# A minibinder for a putative nucleic-acid-binding protein from Chroococcales

The target is a putative nucleic-acid-binding protein from Chroococcales, or possibly one domain of it.

Target sequence: MTFALDTNVLIRYIIQDDPEQAQKASEAIEQLTAQKQGFISCIVLCELNWVLKTAYKISKNDRVATLQRIFSVPAFDIEQLDCCVKALRRYEKGQADFSDYLIQQIAEQHGYKNLLTFDQKAFRETGFQSASQ

Starting minibinder: MSEFLEEFKEKVRREYEESSPEEFIEAVYRDLEELYLESGSAEAMFEGIDFVIELVSKSEDDELKVLLYRVLKEALRADELHREYLRRLRQ

Predicted complex (target, then binder):
Amino acid sequence: MTFALDTNVLIRYIIQDDPEQAQKASEAIEQLTAQKQGFISCIVLCELNWVLKTAYKISKNDRVATLQRIFSVPAFDIEQLDCCVKALRRYEKGQADFSDYLIQQIAEQHGYKNLLTFDQKAFRETGFQSASQ
Amino acid sequence: MSEFLEEFKEKVRREYEESSPEEFIEAVYRDLEELYLESGSAEAMFEGIDFVIELVSKSEDDELKVLLYRVLKEALRADELHREYLRRLRQ
Repeated sequence: MTFALDTNVLIRYIIQDDPEQAQKASEAIEQLTAQKQGFISCIVLCELNWVLKTAYKISKNDRVATLQRIFSVPAFDIEQLDCCVKALRRYEKGQADFSDYLIQQIAEQHGYKNLLTFDQKAFRETGFQSASQ
Repeated sequence: MSEFLEEFKEKVRREYEESSPEEFIEAVYRDLEELYLESGSAEAMFEGIDFVIELVSKSEDDELKVLLYRVLKEALRADELHREYLRRLRQ
């Protein structure tokens, strides 16, 4: 049996700060295998990174390492892994949020070379275009 | 145990510098299996994986990175290895 993983299930597993929910998250995640995978969407990856940053104050380096390990897990079926990998590389070097780079990579895969944005941290980077003027 | 890991790191770094992307990925798979087999240690293998990810993370070759993650999934396929690797996500 396979299922998709919600952001909060991953948070409980990674952080372990709620023992009851952490135990239930562990039971669900650790039953997955390479043959019976759990799906992780792009939205969940973006939300996970944001929550780890804002609610748990996890450093950028540690969040990047967490995402890299998630990409390596045989039991996880990652939506658009190619886009996620490219977005993560840009995230490591850039000033914008991980979600900005992932949106840009998905847009590029669909043939759109520029993502229109108001975000000053992003609009000077390749693949972005300023909505301000 | 640290001896095997250090030999692995030296070999992988050389292969990274001297091989085509495809040759490197094939070599990494063999080197990880060898590290696990010779050391008898899942932990050594996981540290080897972290090393390869860090080494390749500096590359601008995104296709190489995708190939790396796919081969790492293959190397970790055994149920016990995969479950031990999962637990490294915990903070």

Every structure and every effect on binding here is a computational prediction, not a measurement.

## Helix 4 and the target's R69 patch

The first step makes two swaps in binder helix 4, D to Y at position 62 and L to Y at position 76. D62 lies against the target's K86 and R89, forming a salt bridge with the latter, and L76 rests on target P74. Computed binding drops sharply, so the starting design remains the baseline. The prediction no longer settles on a reliable pose. Losing an acid beside basic residues could be responsible, as could crowding by either ring.

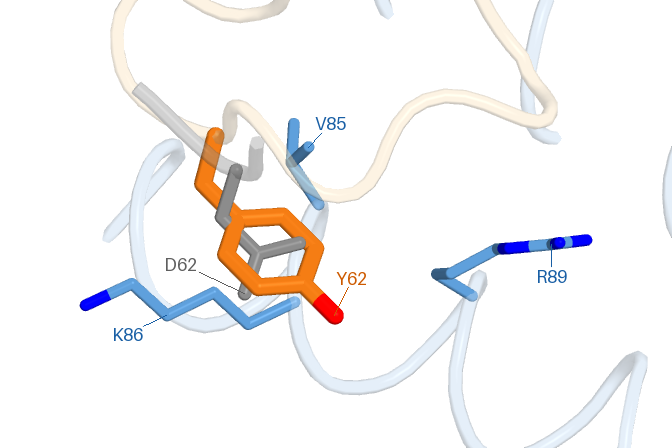
D to Y at position 62 near target V85, K86 and R89, with the old side chain gray, the new one orange and the target's residues blue. In every panel, a dashed line is a polar contact in that particular model; a bond that most other predictions lack is treated as absent in the text.

Next comes R to Y at position 88, in helix 5. The arginine makes a backbone hydrogen bond to target R69, but also brings its own positive charge close to that residue. The modelled interaction gets much stronger, and this design becomes the baseline. Y88 packs against R69, while binder K73 and L89 both gain contact with target V73. Relief of charge repulsion is the likely reason, perhaps helped by a ring that can lie along an arginine side chain.

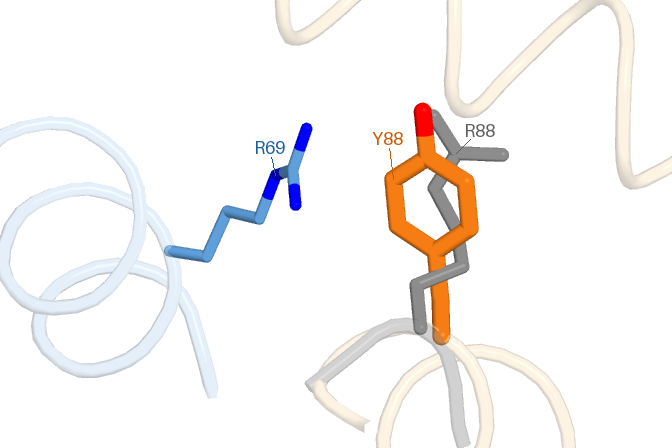
R to Y at position 88, beside target R69.

Back in helix 4, the swap is R to I at position 70, where the arginine now only grazes target D82. Predicted binding is essentially unchanged, and R70 stays. The isoleucine finds no lasting partner, which suggests that this position contributes little.

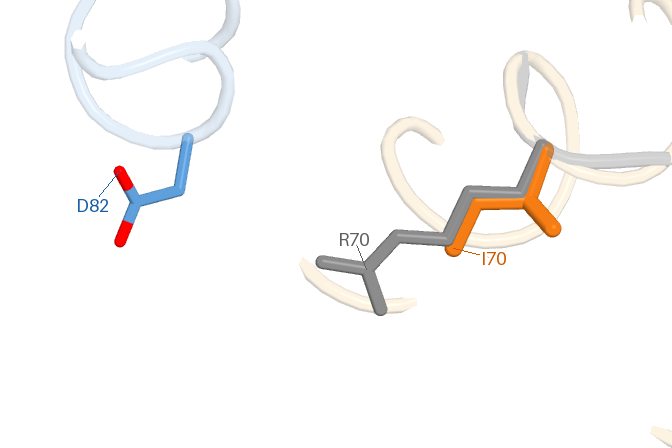
R to I at position 70, with target D82.

The following step pairs L to F at position 76 with L to Q at position 86. L76 touches target P74. L86, in helix 5, sits among the target's Y13, I29, E30, V73 and F76, with a backbone hydrogen bond to Y13. The pair comes out far behind in the prediction and is dropped. No dependable pose emerges. A polar amide in such hydrophobic surroundings is plausibly costly, but the ring at 76 may share the blame.

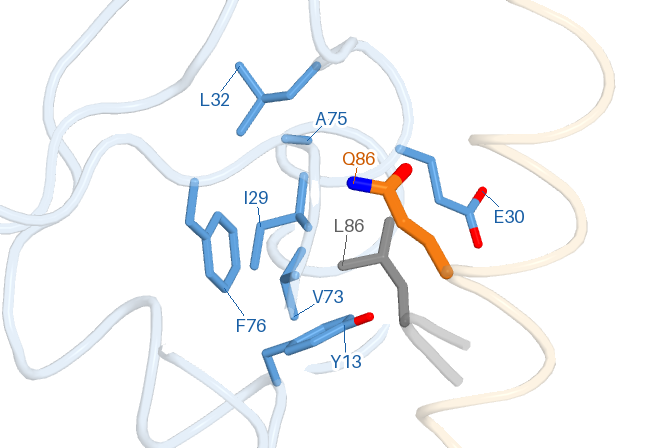
L to Q at position 86, among target Y13, I29, E30, L32, V73, A75 and F76.

In helix 3, D to E at position 50 lengthens an acid that forms a salt bridge with target R69. The design is predicted to bind much worse, so D50 is retained. The glutamate still makes the bridge and also packs on R69, while binder K73 and L89 lose target V73 and binder Q91 loses target I58. The extra methylene may disturb the fit around R69, but the contacts don't explain so large a loss.

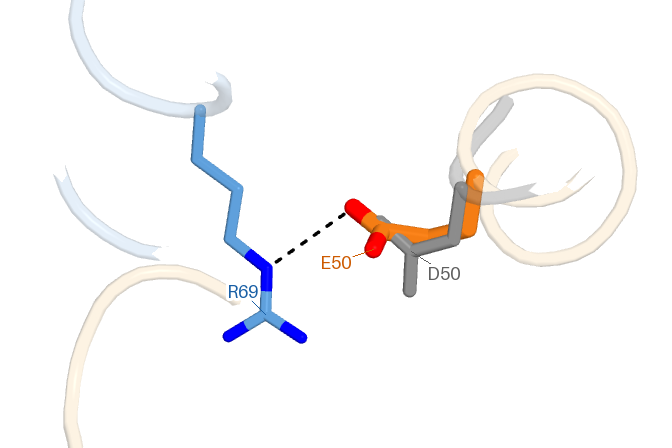
D to E at position 50, next to target R69.

## The middle of helix 4

K to A at position 65 removes a lysine that leans on target V85 and sits close to the positively charged target R89. Computed binding goes up, and A65 joins Y88 in the baseline. The alanine packs directly on R89. Binder V56 and S59 gain backbone hydrogen bonds to that arginine, and binder E63 forms a salt bridge with target K86. Removing a long, like-charged side chain probably lets this basic stretch of the target settle closer.

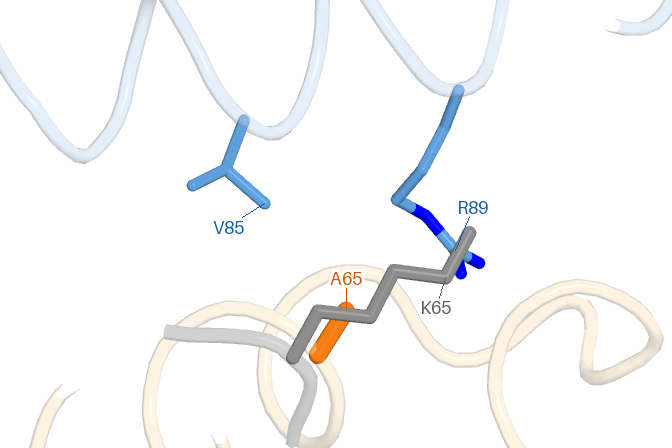
K to A at position 65, with target V85 and R89.

Two turns along, the swap is K to R at position 73. The lysine packs on the target's S72 and P74 and hydrogen bonds to the backbone of its V73 and F76. The prediction scarcely moves, and the baseline keeps lysine. Arginine preserves those interactions, adds a bond to the backbone of target F71 and reaches target L81, but binder Y69 loses target S72. Either long hydrogen-bond donor seems able to serve these carbonyls.

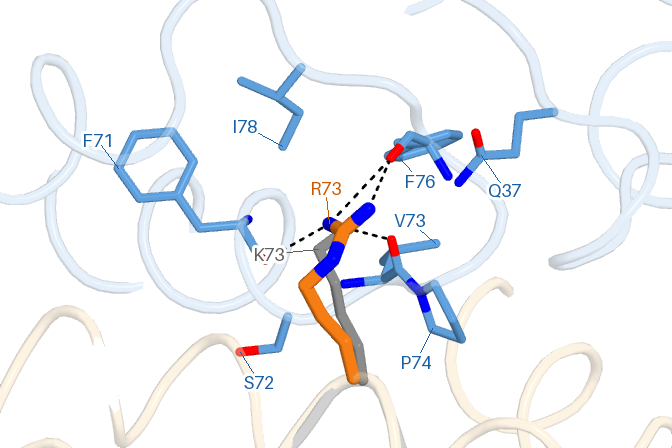
K to R at position 73, with target F71, S72, V73, P74 and F76 among the residues drawn.

## Helix 5 and the tail

This step combines V to H at position 66, in helix 4, with R to Y at position 90, in the C-terminal tail. V66 packs on the target's D82 and V85. R90 lies along the target's Y13 and Q16, hydrogen bonds to its S26 and forms a salt bridge with its E30. The modelled interaction gets far weaker, and neither swap is kept. H66 trades V85 for target L81, Y90 holds on to Y13 alone, and binder R87 loses its bond to Y13 and its packing on E30. The broken polar network is a natural suspect, though the histidine may also contribute.

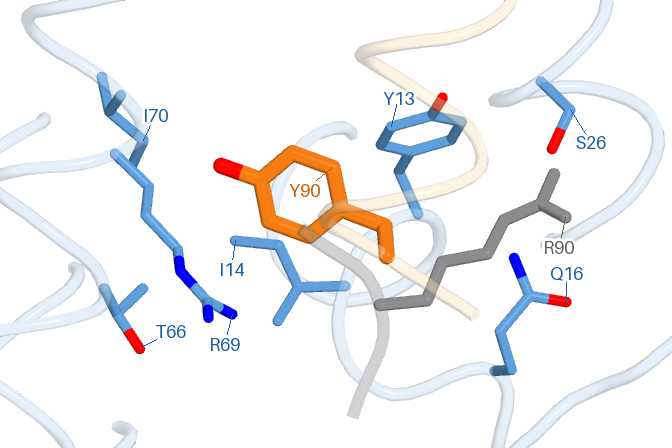
R to Y at position 90, with nearby target residues including Y13, Q16 and S26.

Two swaps in helix 5 follow, R to Q at position 87 and L to K at position 89. R87 has a salt bridge with target E30 and a backbone hydrogen bond to target Y13, while L89 nestles against the target's R69, I70 and F76. This design is predicted to bind worse and is set aside. Q87 only packs on Y13, K89 barely reaches R69, and binder L86 loses target I29. The cost could come from the missing salt bridge, from putting a positive charge beside R69, or both.

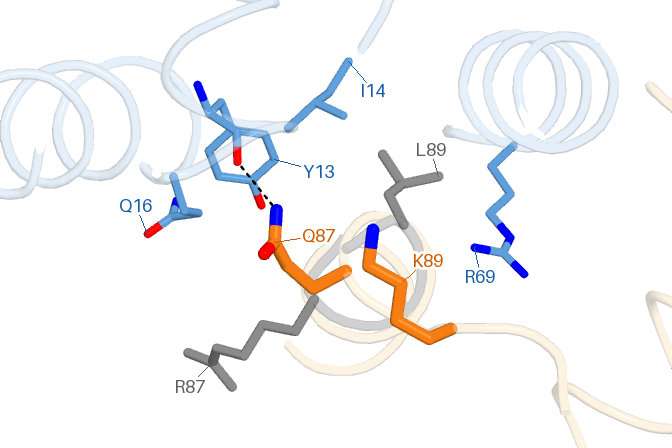
R to Q at position 87 and L to K at position 89 near target Y13, I14, Q16 and R69, with the old binder laid onto the new pose.

In the same helix, the next step makes H to T at position 82 and L to M at position 86. H82 rests on the target's P74 and A75, and L86 fills the patch formed by its Y13, I29, E30, V73 and F76. The pair comes out ahead in the prediction, and both swaps enter the baseline. T82 keeps the histidine's partners. M86 gives up E30 and the backbone bond to Y13 but reaches A75, and binder D79 now touches target T33. A flexible hydrophobic chain with a smaller neighbor may fit this surface more closely, though neither swap can be credited alone.

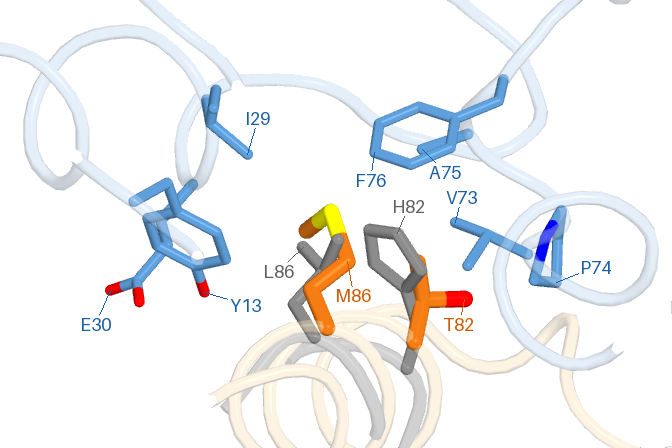
H to T at position 82 and L to M at position 86, against target Y13, I29, E30, V73, P74, A75 and F76.

K to R at position 73 returns, now with L to T at position 89. K73 still bonds to the backbone of target V73 and F76, and L89 still packs on target R69, I70 and F76. Computed binding stays about level, leaving the baseline as it is. R73 again adds target F71 and L81. T89 retains only R69, while binder Y88 and R90 gain hydrogen bonds involving the backbone, to target R69 and Y13 respectively. These may offset the lost packing, so leucine at 89 does not look indispensable.

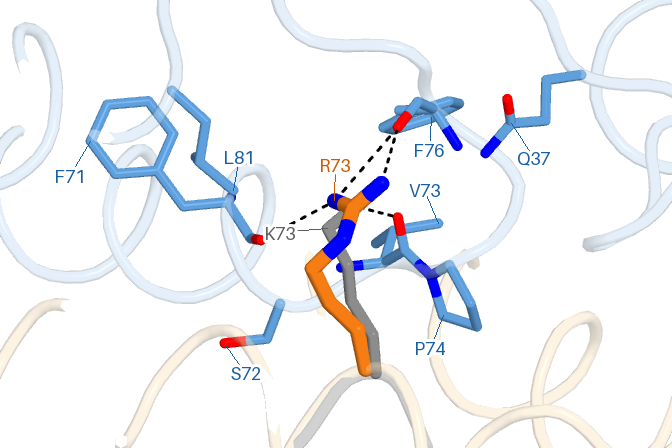
K to R at position 73, with target residues including F71, V73, F76 and L81.

Then come Y to Q at position 88 and Q to A at position 91. Y88 lies on target R69. The terminal Q91 makes a main-chain hydrogen bond with target I14, packs on I14 and I15, and bonds to target T66. There is no clear change in predicted binding, and the swaps are not adopted. Q88 hardly touches R69, and A91 loses T66 but keeps the main-chain bond and I15. This suggests that the earlier gain at 88 owes more to removing the positive charge than to adding a ring.

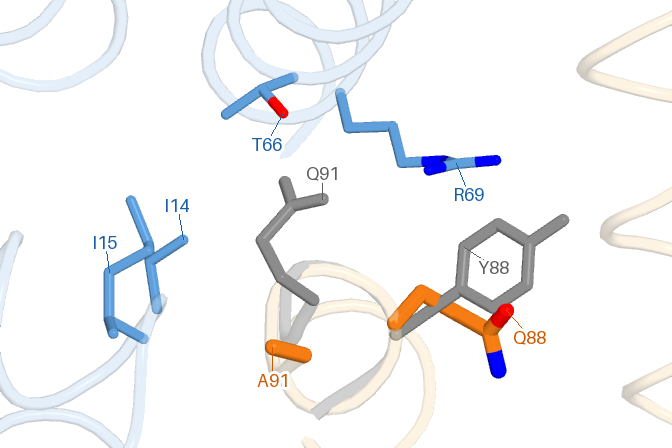
Y to Q at position 88 and Q to A at position 91, with target I14, I15, T66 and R69.

## Both ends of helix 4 and the neighboring segments

L to M at position 76 alters a side chain that now packs on both S72 and P74 of the target. The modelled interaction holds steady, and leucine stays. Methionine makes the same contacts, so a flexible chain of similar size appears to fit equally well.

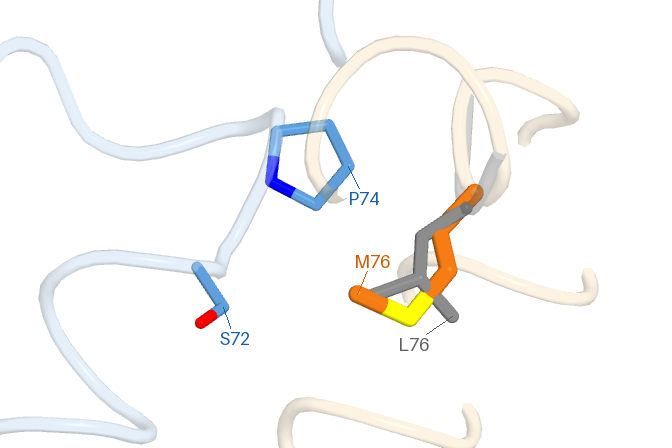
L to M at position 76, beside target S72 and P74.

The next pair is D to A at position 62 and L to N at position 89. In this baseline D62 packs on target K86 and forms salt bridges with target R89 and R90, while binder L89 contacts the target's R69, I70 and F76. Computed binding goes down, so both swaps are discarded. A62 only brushes K86 and R89, N89 keeps just R69, and binder R90 loses its bond to target S26. Since threonine at 89 sheds the same packing without an evident net penalty, the lost acid is a reasonable suspect, but this step cannot isolate it.

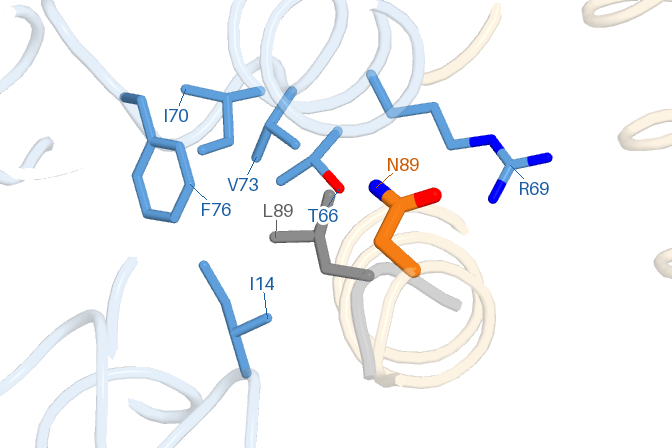
L to N at position 89, with target residues including R69, I70 and F76.

At the end of helix 3, S to G at position 57 replaces a residue with a backbone hydrogen bond to target K93. The design is predicted to bind about as well as before, and S57 remains. Glycine makes the same bond, which evidently needs no side chain.

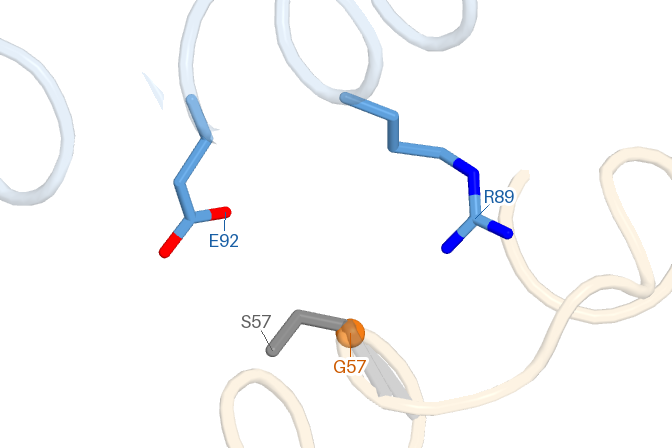
S to G at position 57, near target R89 and E92.

In the adjoining loop, the swap is S to W at position 59, where the serine's backbone bonds to target R89. The prediction puts the two designs roughly level, so the baseline stands. The bond survives and the indole finds no target partner, suggesting that the main chain does the work here too.

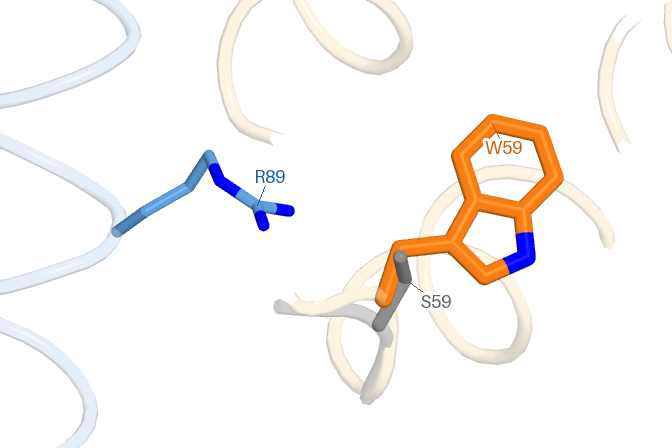
S to W at position 59, with target R89.

L to F at position 76 now appears on its own, replacing the leucine that lies on target S72 and P74. The modelled interaction gets weaker, and L76 is kept. The ring only skims P74, binder K73 loses that proline, and binder Y69 loses S72. A rigid aromatic probably fits this spot poorly and displaces its neighbors. That agrees with the tolerance for methionine and may explain part of both earlier losses involving a ring here.

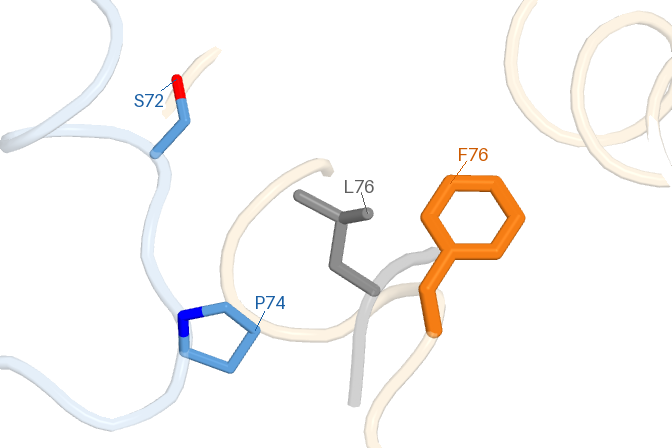
L to F at position 76, next to target S72 and P74.

## Around target D82, R69 and I14

R to Y at position 70 comes together with Y to W at position 88. R70 has a salt bridge with target D82 in this baseline, and Y88 packs on target R69. Computed binding neither rises nor falls appreciably, and the pair is not carried forward. Y70 hydrogen bonds to D82 and touches target L81, while W88 lies on R69 as tyrosine does. Position 70 again looks permissive, and 88 seems to accept varied uncharged side chains.

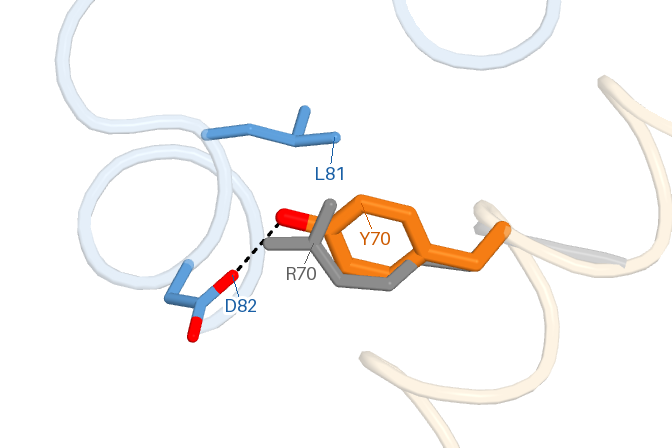
R to Y at position 70, with target L81 and D82.

Q to I at position 91 changes the binder's terminal residue, which contacts the target's I14, I15 and T66. Predicted binding is much the same, so glutamine stays. Isoleucine exchanges I15 and T66 for target I58 and keeps the main-chain bond with I14. Alanine keeps that bond too, so it probably matters more than the side chain does.

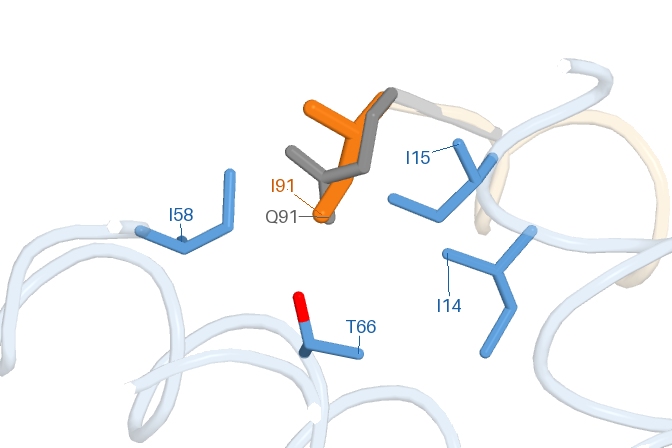
Q to I at position 91, among target I14, I15, I58 and T66.

## The complex as a whole

The best design carries R to Y at position 88, K to A at position 65, H to T at position 82 and L to M at position 86. It is predicted to bind far better than the starting design, with a confidently modelled interface.

Final sequence: MSEFLEEFKEKVRREYEESSPEEFIEAVYRDLEELYLESGSAEAMFEGIDFVIELVSKSEDDELAVLLYRVLKEALRADELTREYMRYLRQ

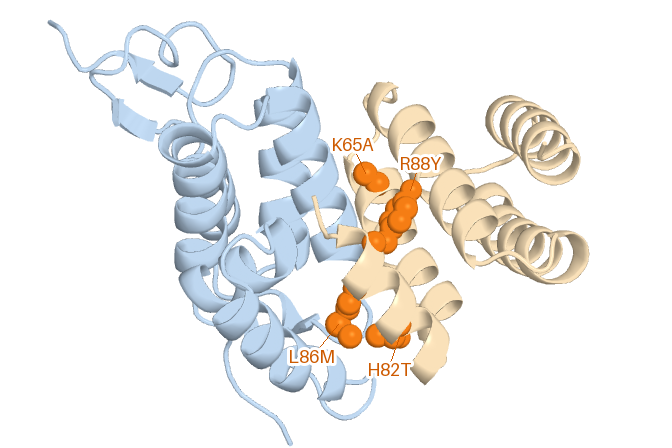
The final complex, with the target pale blue, the binder pale orange and the side chains that differ from the start as orange spheres.

## What this target wants

Above all, the predictions favor keeping positive charge away from the target's R69 and R89. That means an uncharged residue at binder position 88 and a small neutral one at 65. They also favor acids facing these arginines: aspartate rather than glutamate at 50 and, on less direct evidence, aspartate at 62.

In the models, binder helices 4 and 5 carry most of the packing. Position 86 appears to need a hydrophobic chain for the patch around target Y13, I29, V73 and F76, and methionine there with threonine at 82 is the preferred combination. Position 76 takes leucine or methionine, and aromatic rings are best avoided there. Position 73 suits lysine or arginine, which reach the target's backbone carbonyls. Binder Y69 and Y85 pack around target S72, but neither is varied, so their importance is only inferred.

Near the C-terminus, the predictions support keeping binder R87 and R90 opposite target E30, along with V66 in helix 4, although each is changed only alongside another swap. Leucine is a sound choice at 89, where threonine is tolerated in one pairing and the designs with lysine or asparagine fall behind. Positions 57, 59, 70 and 91 accept quite different side chains with little change in computed binding.